The target was the hemerythrin HHE cation binding domain-containing protein from Actinoplanes.

Target sequence: MHPAMSSENGVHTLPEHLQAFALMHVGMRRDARRLVDAAPNVTPGTASALNSWWRQLHDVIDWHHRSEDDVLWPSLRALVPEFGAIEREMLHDHSALEESMAQVSANMRRSTGMAALAPAAHRFHQILVDHLRHEEAAIFPVLAGNLTIAQYTSIEQRIIGSAPPRVMSYLQPWMFDEADPSVTRQVGAGIPTPLRLLGNTLLRIRYQRTVDPVLALR

Starting binder sequence: MRRILRFLARFFRPYFDRAERNLDRALEELERRDPGSPETIEILRDYREYYRRLYRFFLAIVEEFDDD

Predicted starting complex, target first:
Amino acid sequence: MHPAMSSENGVHTLPEHLQAFALMHVGMRRDARRLVDAAPNVTPGTASALNSWWRQLHDVIDWHHRSEDDVLWPSLRALVPEFGAIEREMLHDHSALEESMAQVSANMRRSTGMAALAPAAHRFHQILVDHLRHEEAAIFPVLAGNLTIAQYTSIEQRIIGSAPPRVMSYLQPWMFDEADPSVTRQVGAGIPTPLRLLGNTLLRIRYQRTVDPVLALR
Amino acid sequence: MRRILRFLARFFRPYFDRAERNLDRALEELERRDPGSPETIEILRDYREYYRRLYRFFLAIVEEFDDD
């Protein structure tokens, strides 16, 4: 029996063309954990910085799941006749995740009480981790077995090209934060050189300014 | 910072222009010589649109920093 395809077993164990997708999931789990760790320590003086960071994460996750729902799932349904059942499960997962994220957002406001943020963060983390496991188990075998590399790469490029500027400017330094160096080299090689230079310099500085206050809350 | 970003925009503009011209030529030749591969044509069109969007994003970032 072969091990299940999972980013939790190391992104480097996955086919190279799937590693960027998997690395986004690693970044989401990393940040959900950072939220759980920061939430008990937030004060009125740090709430604005935490909320600014949360909005960036929220926008990345929202874009990721919308691109799956609008581009990836329909493309797989066209190529894999049995995909409809998997798609319905993924849409159900995304709905539950959206609800959990809405609760986190509601609790970022000072007037609604910061005491409820920690339980909301924990629910979000739990739902996210379970969803990502479910998605990878169902989707990675389909991507690796039912599509050519060229077919998948074409879909991926449509998805990446659809990212709003606010997401695109955050995504590269965010993906590579604490990433395995070999995965960073592999995934980074697929980024056009002008954008890779921006991401490693100016966009990384902007990213660090957003992340550092949250890391300080631990 | 502003001067460096304007230099990068001017320096990398030929890179994006060349990538787009190469894809345009590949599409034109494929459509003329072998129009029976619609999947391949669609894949190349996706590549072309991807580079166009990345170039627009690159310029938007340069302009944002130029205004500071």
């Amino acid at each position: 029996m072969h091990p299940a395809m999972s980013s939790e077993n190391g992104v480097h164990t996955l086919p190279e063309h799937l590693q960027a997708f998997a690395l986004m999931h690693v970044g989401m789990r990393r940040d959900a954990r950072r939220l759980v760790d920061a939430a008990p320590n937030v004060t009125p003086g740090t709430a604005s910085a935490l909320n600014s960071w949360w909005r960036q994460l929220h926008d990345v996750i929202d874009w990721h799941h919308r691109s799956e729902d609008d581009v990836l799932w329909p493309s797989l349904r066209a190529l894999v006749p049995e995909f409809g059942a998997i798609e319905r499960e993924m849409l159900h997962d995304h709905s539950a995740l959206e609800e959990s994220m809405a609760q986190v957002s509601a609790n970022m406001r000072r007037s609604t009480g910061m005491a409820a943020l920690a339980p909301a963060a924990h629910r979000f983390h739990q739902i996210l981790v379970d969803h990502l496991r479910h998605e990878e188990a169902a989707i990675f075998p389909v991507l690796a077995g039912n599509l050519t590399i060229a077919q998948y790469t074409s879909i991926e490029q449509r998805i990446i090209g659809s990212a709003p500027p606010r997401v695109m400017s955050y995504l590269q330094p965010w993906m590579f934060d604490e990433a395995d160096p070999s995965v960073t080299r592999q995934v980074g090689a697929g980024i056009p050189t002008p954008l890779r230079l921006l991401g490693n310099t100016l966009l990384r500085i902007r990213y660090q300014r957003t992340v550092d206050p949250v890391l300080a809350l631990r | 910072m502003r001067r460096i970003l304007r230099f990068l925009a001017r320096f990398f503009r030929p890179y994006f222009d060349r990538a787009e011209r190469n894809l345009d030529r590949a599409l034109e030749e494929l459509e003329r010589r072998d129009p029976g591969s619609p999947e391949t044509i669609e894949i190349l069109r996706d590549y072309r649109e991807y580079y166009r969007r990345l170039y627009r994003f690159f310029l938007a970032i340069v302009e944002e920093f130029d205004d500071d």

All structures and binding effects described here came from computation rather than experiment.

## Variant 1

The starting binder, serving as the template, received phenylalanine in place of Tyr15, alanine in place of Glu39 and glycine in place of Phe65. The old residues had, respectively, touched the target's Pro194, hydrogen-bonded to its Gln151, and rested against its Leu202 and Arg206. The variant underperformed in silico and was dropped. It could not be placed reliably on the target, so no single substitution could be blamed.

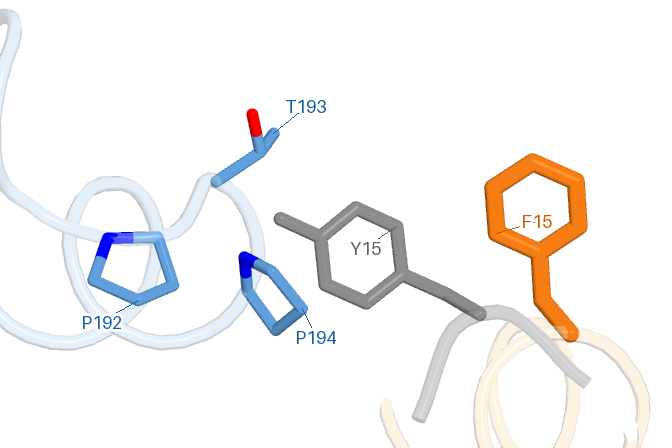
Phenylalanine (orange) in place of Tyr15 (gray), overlaid on the earlier pose beside target Pro192, Thr193 and Pro194 (blue). Dashes in these pictures mark polar contacts in a single prediction; the text follows the consensus of the predictions, so the two can differ.

## Variant 2

This variant carried leucine in place of Phe12, threonine in place of Asp46 and phenylalanine in place of Glu64. Phe12 had covered target Pro194 and Leu197, Asp46 had engaged target Ser154 and Arg158, and Glu64 had paired with target Arg206. The combination was computed to be strongly unfavorable and was discarded. No dependable binding geometry emerged, although removing the acidic partners of both arginines may have contributed.

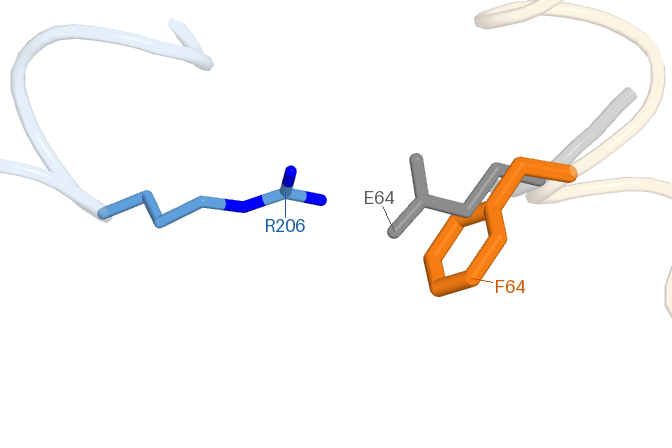
Phenylalanine in place of Glu64, overlaid on the earlier pose beside target Arg206.

## Variant 3

Methionine was tried in place of Leu54, a second-helix residue lying against target Pro192 and Leu195. It was predicted to stabilize the complex, and this variant became the template. Met54 touched target Met168 and Leu195, while binder Tyr50 gained target Pro192 and binder Ile61 gained target Leu203. The longer, flexible side chain probably let the helix settle into this nonpolar patch.

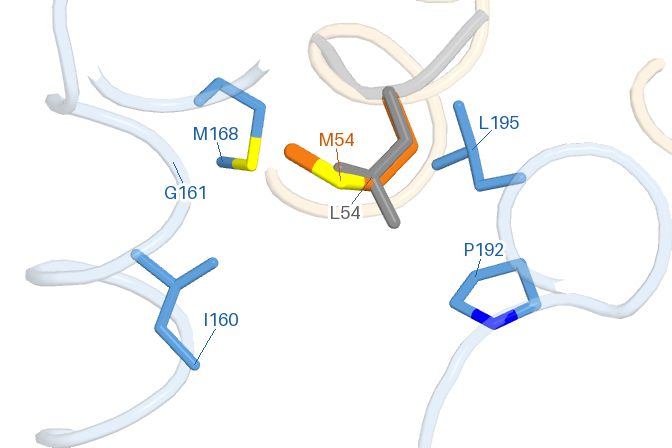
Methionine in place of Leu54, with target Met168, Pro192 and Leu195.

## Variant 4

Lysine in place of Tyr15 was combined with isoleucine in place of Tyr47 and tyrosine in place of Phe57. Tyr15 had touched target Pro192 and Pro194; Tyr47, target Thr153, Ser154 and Gln157; and Phe57, target Pro165, Met168, Ser169 and Leu195. The set was expected to hurt binding and was not kept. Its position on the target was uncertain, leaving the cause unresolved.

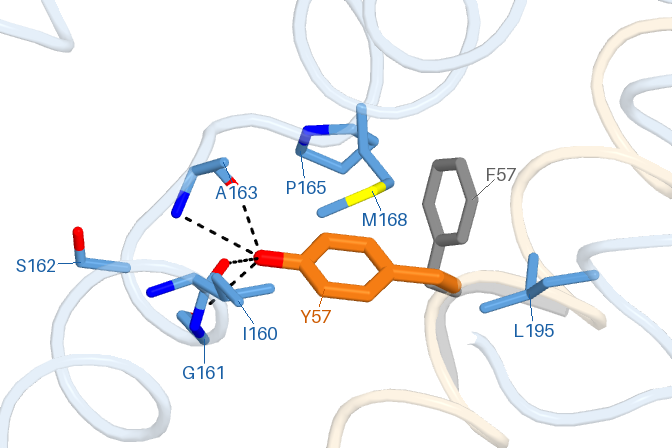
Tyrosine in place of Phe57, with target Pro165, Met168 and Leu195.

## Variant 5

Valine in place of Ile43 shortened a second-helix side chain that had met target Ala150 and Ser154. Computation judged it unfavorable, so isoleucine stayed. Val43 reached only Ser154, suggesting that the extra carbon was needed to cover Ala150.

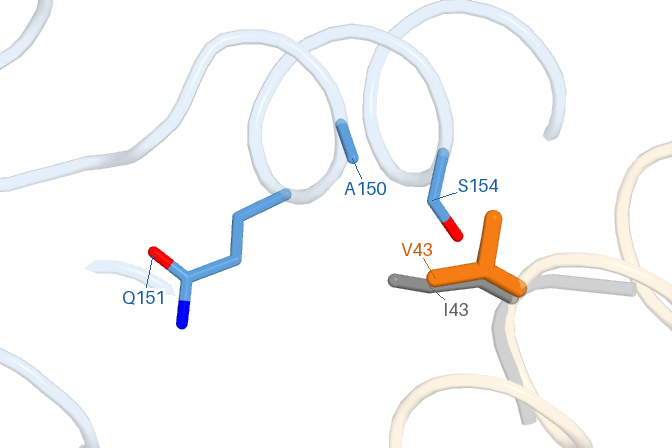
Valine in place of Ile43, with target Ala150, Gln151 and Ser154.

## Variant 6

Valine in place of Ile43 returned, with histidine in place of Tyr50 and leucine in place of Phe57. Ile43 had touched target Ala150 and Ser154; Tyr50, target Gln157, Ile160 and Pro192; and Phe57, the patch around target Met168. Predicted to destabilize the complex, the variant was set aside. Its contacts could not be trusted, but valine's earlier result suggested it shared the blame.

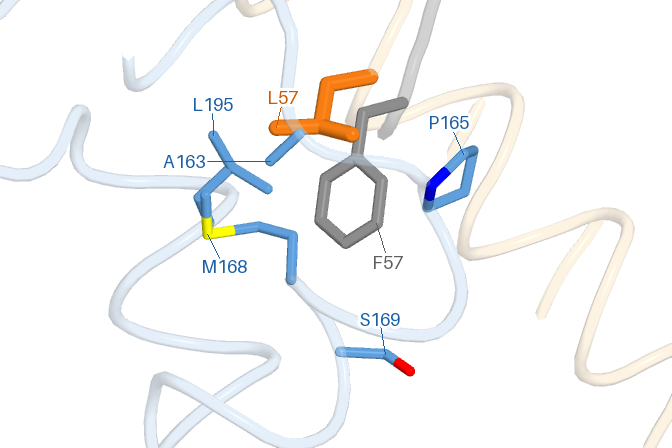
Leucine in place of Phe57, with target Pro165, Met168, Ser169 and Leu195.

## Variant 7

Phenylalanine in place of Ile43 put a ring where isoleucine had met target Ala150 and Ser154. It underperformed in silico, and the template stood. Phe43 lay against target Thr153 instead, a contact that binder Tyr47 lost. The ring was apparently too bulky for the original site.

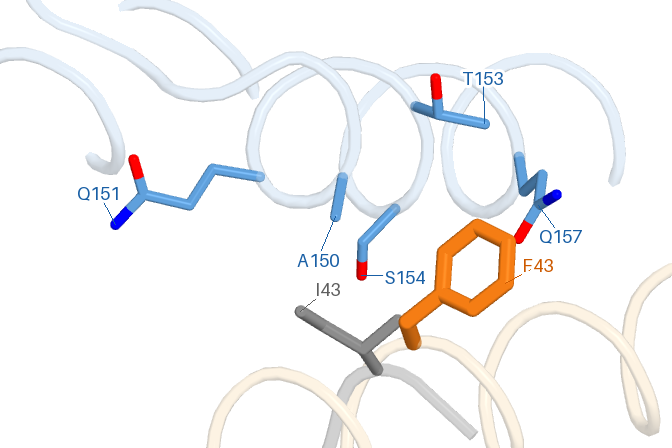
Phenylalanine in place of Ile43, with target Ala150, Thr153 and Ser154.

## Variant 8

Serine was introduced in place of Tyr47, whose ring had spanned target Thr153, Ser154 and Gln157. The substitution was expected to help binding and entered the template. Ser47 only grazed Gln157, so new contacts did not explain the gain. Perhaps tyrosine had crowded the target helix.

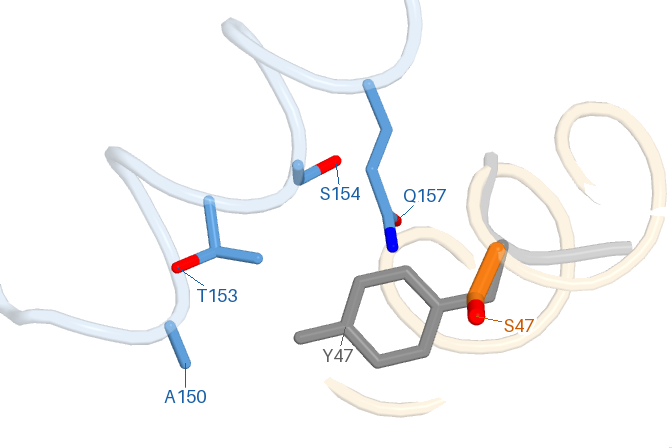
Serine in place of Tyr47, with target Thr153, Ser154 and Gln157.

## Variant 9

The binder received tyrosine in place of Phe16, serine in place of Asp46 and tyrosine in place of Phe57. Phe16 had touched target Pro194; Asp46, target Ser154 and Arg158; and Phe57, target Pro165, Met168, Ser169 and Leu195. The set was predicted to destabilize the complex greatly and was rejected.

Tyr16 added target Pro192, but Ser46 lost aspartate's hydrogen bond and salt bridge. Tyr57 hydrogen-bonded to the target backbone at Ile160, Gly161 and Ala163, while both it and binder Met54 left target Leu195. The new bonds apparently did not repay these losses, though no substitution was isolated as the cause.

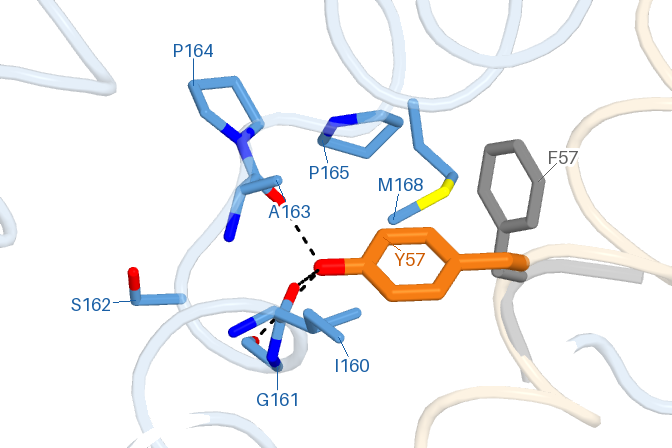
Tyrosine in place of Phe57, with target Ile160, Gly161, Ala163, Pro165 and Met168.

## Variant 10

Glutamine went in place of Leu5, which had touched target Leu202 from the first helix. Predicted binding hardly changed, and leucine remained. Gln5 made no lasting contact, suggesting that this position contributed little.

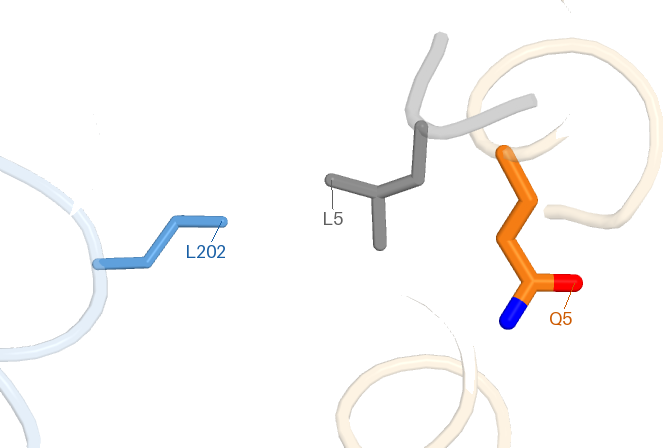
Glutamine in place of Leu5, with target Leu202.

## Variant 11

Histidine was tested in place of Asp46, which had hydrogen-bonded to target Ser154 and formed a salt bridge with target Arg158. The substitution was computed to be neutral and was not adopted. His46 kept the hydrogen bond and still lay against Arg158, so the charge pairing itself seemed dispensable.

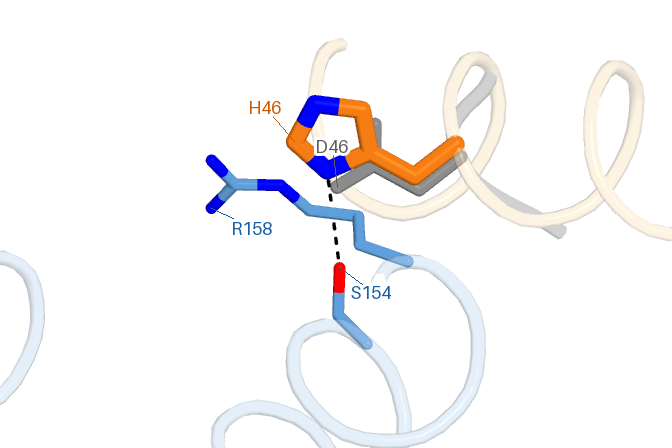
Histidine in place of Asp46, with target Ser154 and Arg158.

## Variant 12

Leucine in place of Ile43 changed the branching of the side chain facing target Ala150 and Ser154. In silico it roughly matched the template, which was retained. Leu43 kept both contacts and added target Thr153. Binder Ser47 gained hydrogen bonds to target Gln157, and binder Glu39 switched from target Gln151 to Thr148. Given the valine and phenylalanine results, size seemed more important here than branching.

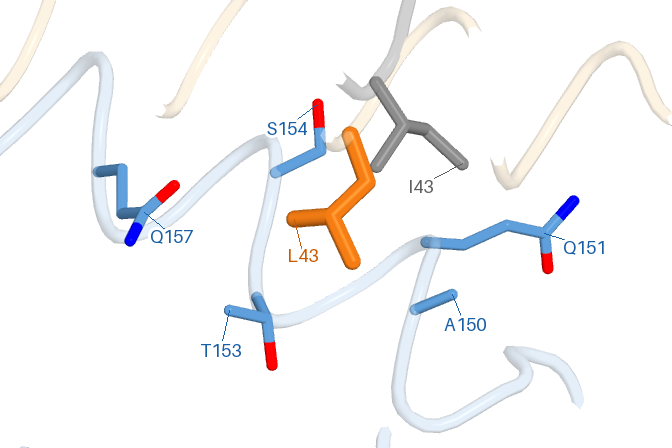
Leucine in place of Ile43, with target Ala150, Thr153 and Ser154.

## Variant 13

Isoleucine stood in place of Phe16, a first-helix residue resting on target Pro194. This was expected to hurt binding, so phenylalanine stayed. Ile16 scarcely reached the proline, and the binder's Tyr15, Glu64 and Phe65 lost interactions with target Pro192, Arg206 and Leu203, respectively. Aromatic faces stack well on proline, and this pairing may have steadied the whole binder.

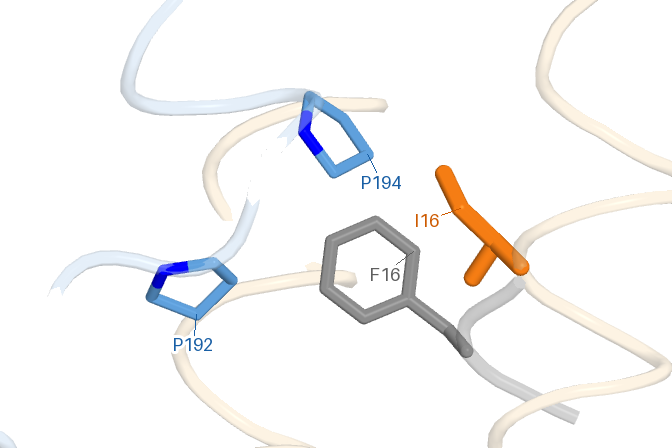
Isoleucine in place of Phe16, with target Pro192 and Pro194.

## Variant 14

Glutamine in place of Glu64 removed the charge from a salt-bridge partner of target Arg206. The computed effect was negligible, and the template was unchanged. Gln64 hydrogen-bonded to the same arginine, which probably compensated.

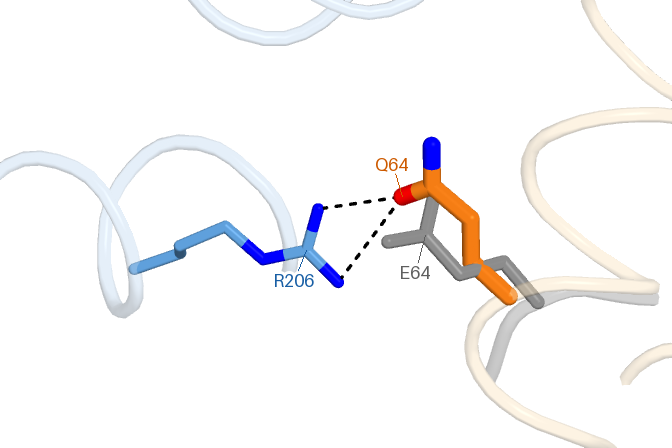
Glutamine in place of Glu64, with target Arg206.

## Variant 15

Methionine was put in place of Arg53, which had lain against target Gly161. The variant underperformed badly in silico and was discarded. Met53 still touched Gly161, leaving the loss unexplained by contacts. A positive or polar tip may have mattered near the end of the target helix, where backbone carbonyls are typically exposed.

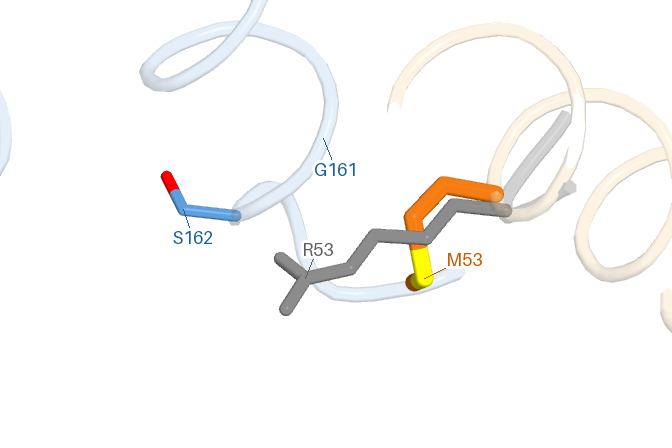
Methionine in place of Arg53, with target Gly161 and Ser162.

## Variant 16

Arginine was tried in place of Pro38, which sat early in the second helix without a persistent target contact. The substitution was computed to be favorable and joined the template. Arg38 had no such contact either, so the benefit was presumably indirect, through charge or helix geometry.

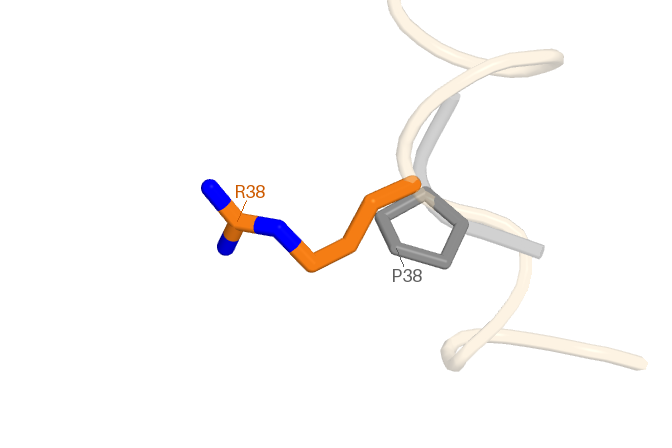
Arginine in place of Pro38, with no target residue close enough to show.

## Variant 17

Lysine in place of Arg53 accompanied leucine in place of Val62 and alanine in place of Asp66. Arg53 had touched target Gly161, Val62 had brushed target Leu198, and Asp66 had lacked a regular target partner. Together the substitutions were predicted to stabilize the complex, and all were carried forward.

Lys53 preserved the charge and the Gly161 contact, Leu62 rested more fully on Leu198, and Ala66 remained unengaged. Binder Tyr15 also gained target Thr193. Better nonpolar packing was a plausible cause, though leucine was not tested alone.

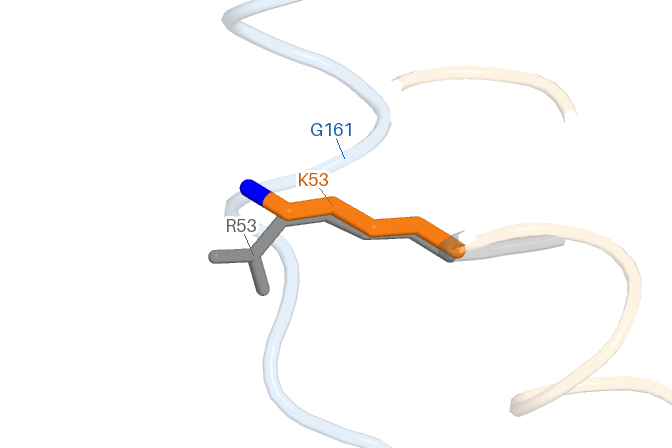
Lysine in place of Arg53, with target Gly161.

## Variant 18

This variant had isoleucine in place of Leu27, serine in place of Phe57 and aspartate in place of Glu64. Leu27 had made no sustained target contact, Phe57 by now touched only target Pro165 and Met168, and Glu64 had paired with target Arg206. The variant outperformed the template in silico and replaced it.

Ile27 stayed out of the interface, Asp64 kept the salt bridge, and Ser57 merely skimmed target Ala163 and Met168. However, binder Ala60 now reached target Pro165, and binder Ile61 reached target Met168 and Ser169. Removing the ring may have let these neighbors move in, although the three effects could not be separated.

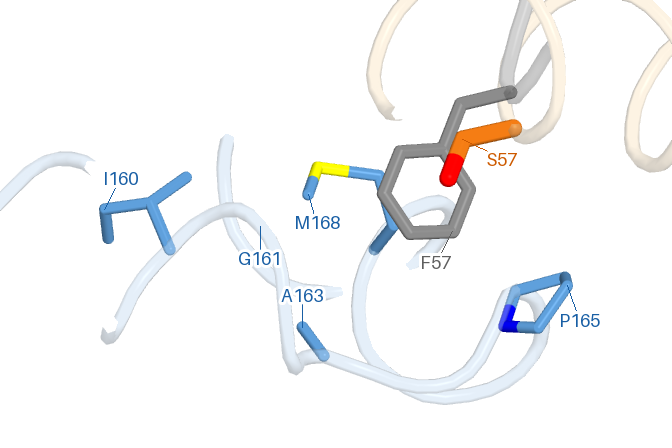
Serine in place of Phe57, with target Ala163, Pro165 and Met168.

## The resulting design

Variant 18 was the best overall and was predicted to bind far better than the starting design, with a confidently modelled interface.

Final binder sequence: MRRILRFLARFFRPYFDRAERNLDRAIEELERRDPGSRETIEILRDSREYYRKMYRSFLAILEDFADD

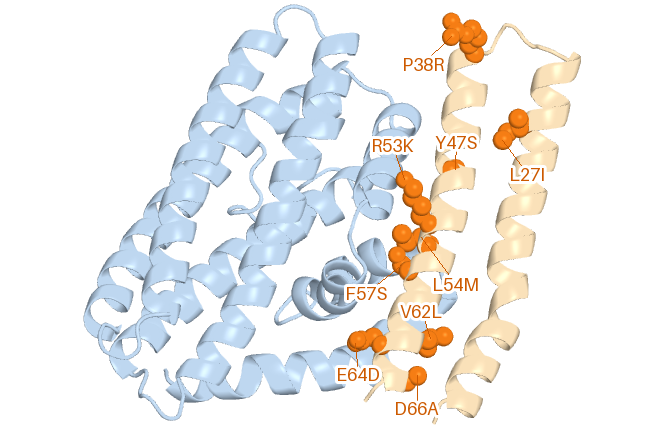
The final complex, with the target in pale blue, the binder in pale orange and side chains differing from the start as orange spheres.

The predictions favored a nonpolar core against the target's Pro192, Pro194, Leu195, Leu198 and Met168. The binder supplied it through aromatic residues at 12, 15, 16, 50, 51 and 58, methionine at 54, and aliphatic residues at 61 and 62. Single substitutions supported Phe16 and Met54 most directly.

Around that core, the predictions favored isoleucine or leucine at binder position 43, a positive side chain at 53, and arginine at 38. Hydrogen-bonding partners for target Ser154 and Arg206 appeared sufficient at binder positions 46 and 64, even without negative charge. Small serine suited position 47 and, in combination, 57. The computed results argued against shrinking or enlarging residue 43, removing the ring at 16, or making 53 nonpolar, and less certainly against tyrosine or leucine at 57, which appeared only alongside other substitutions.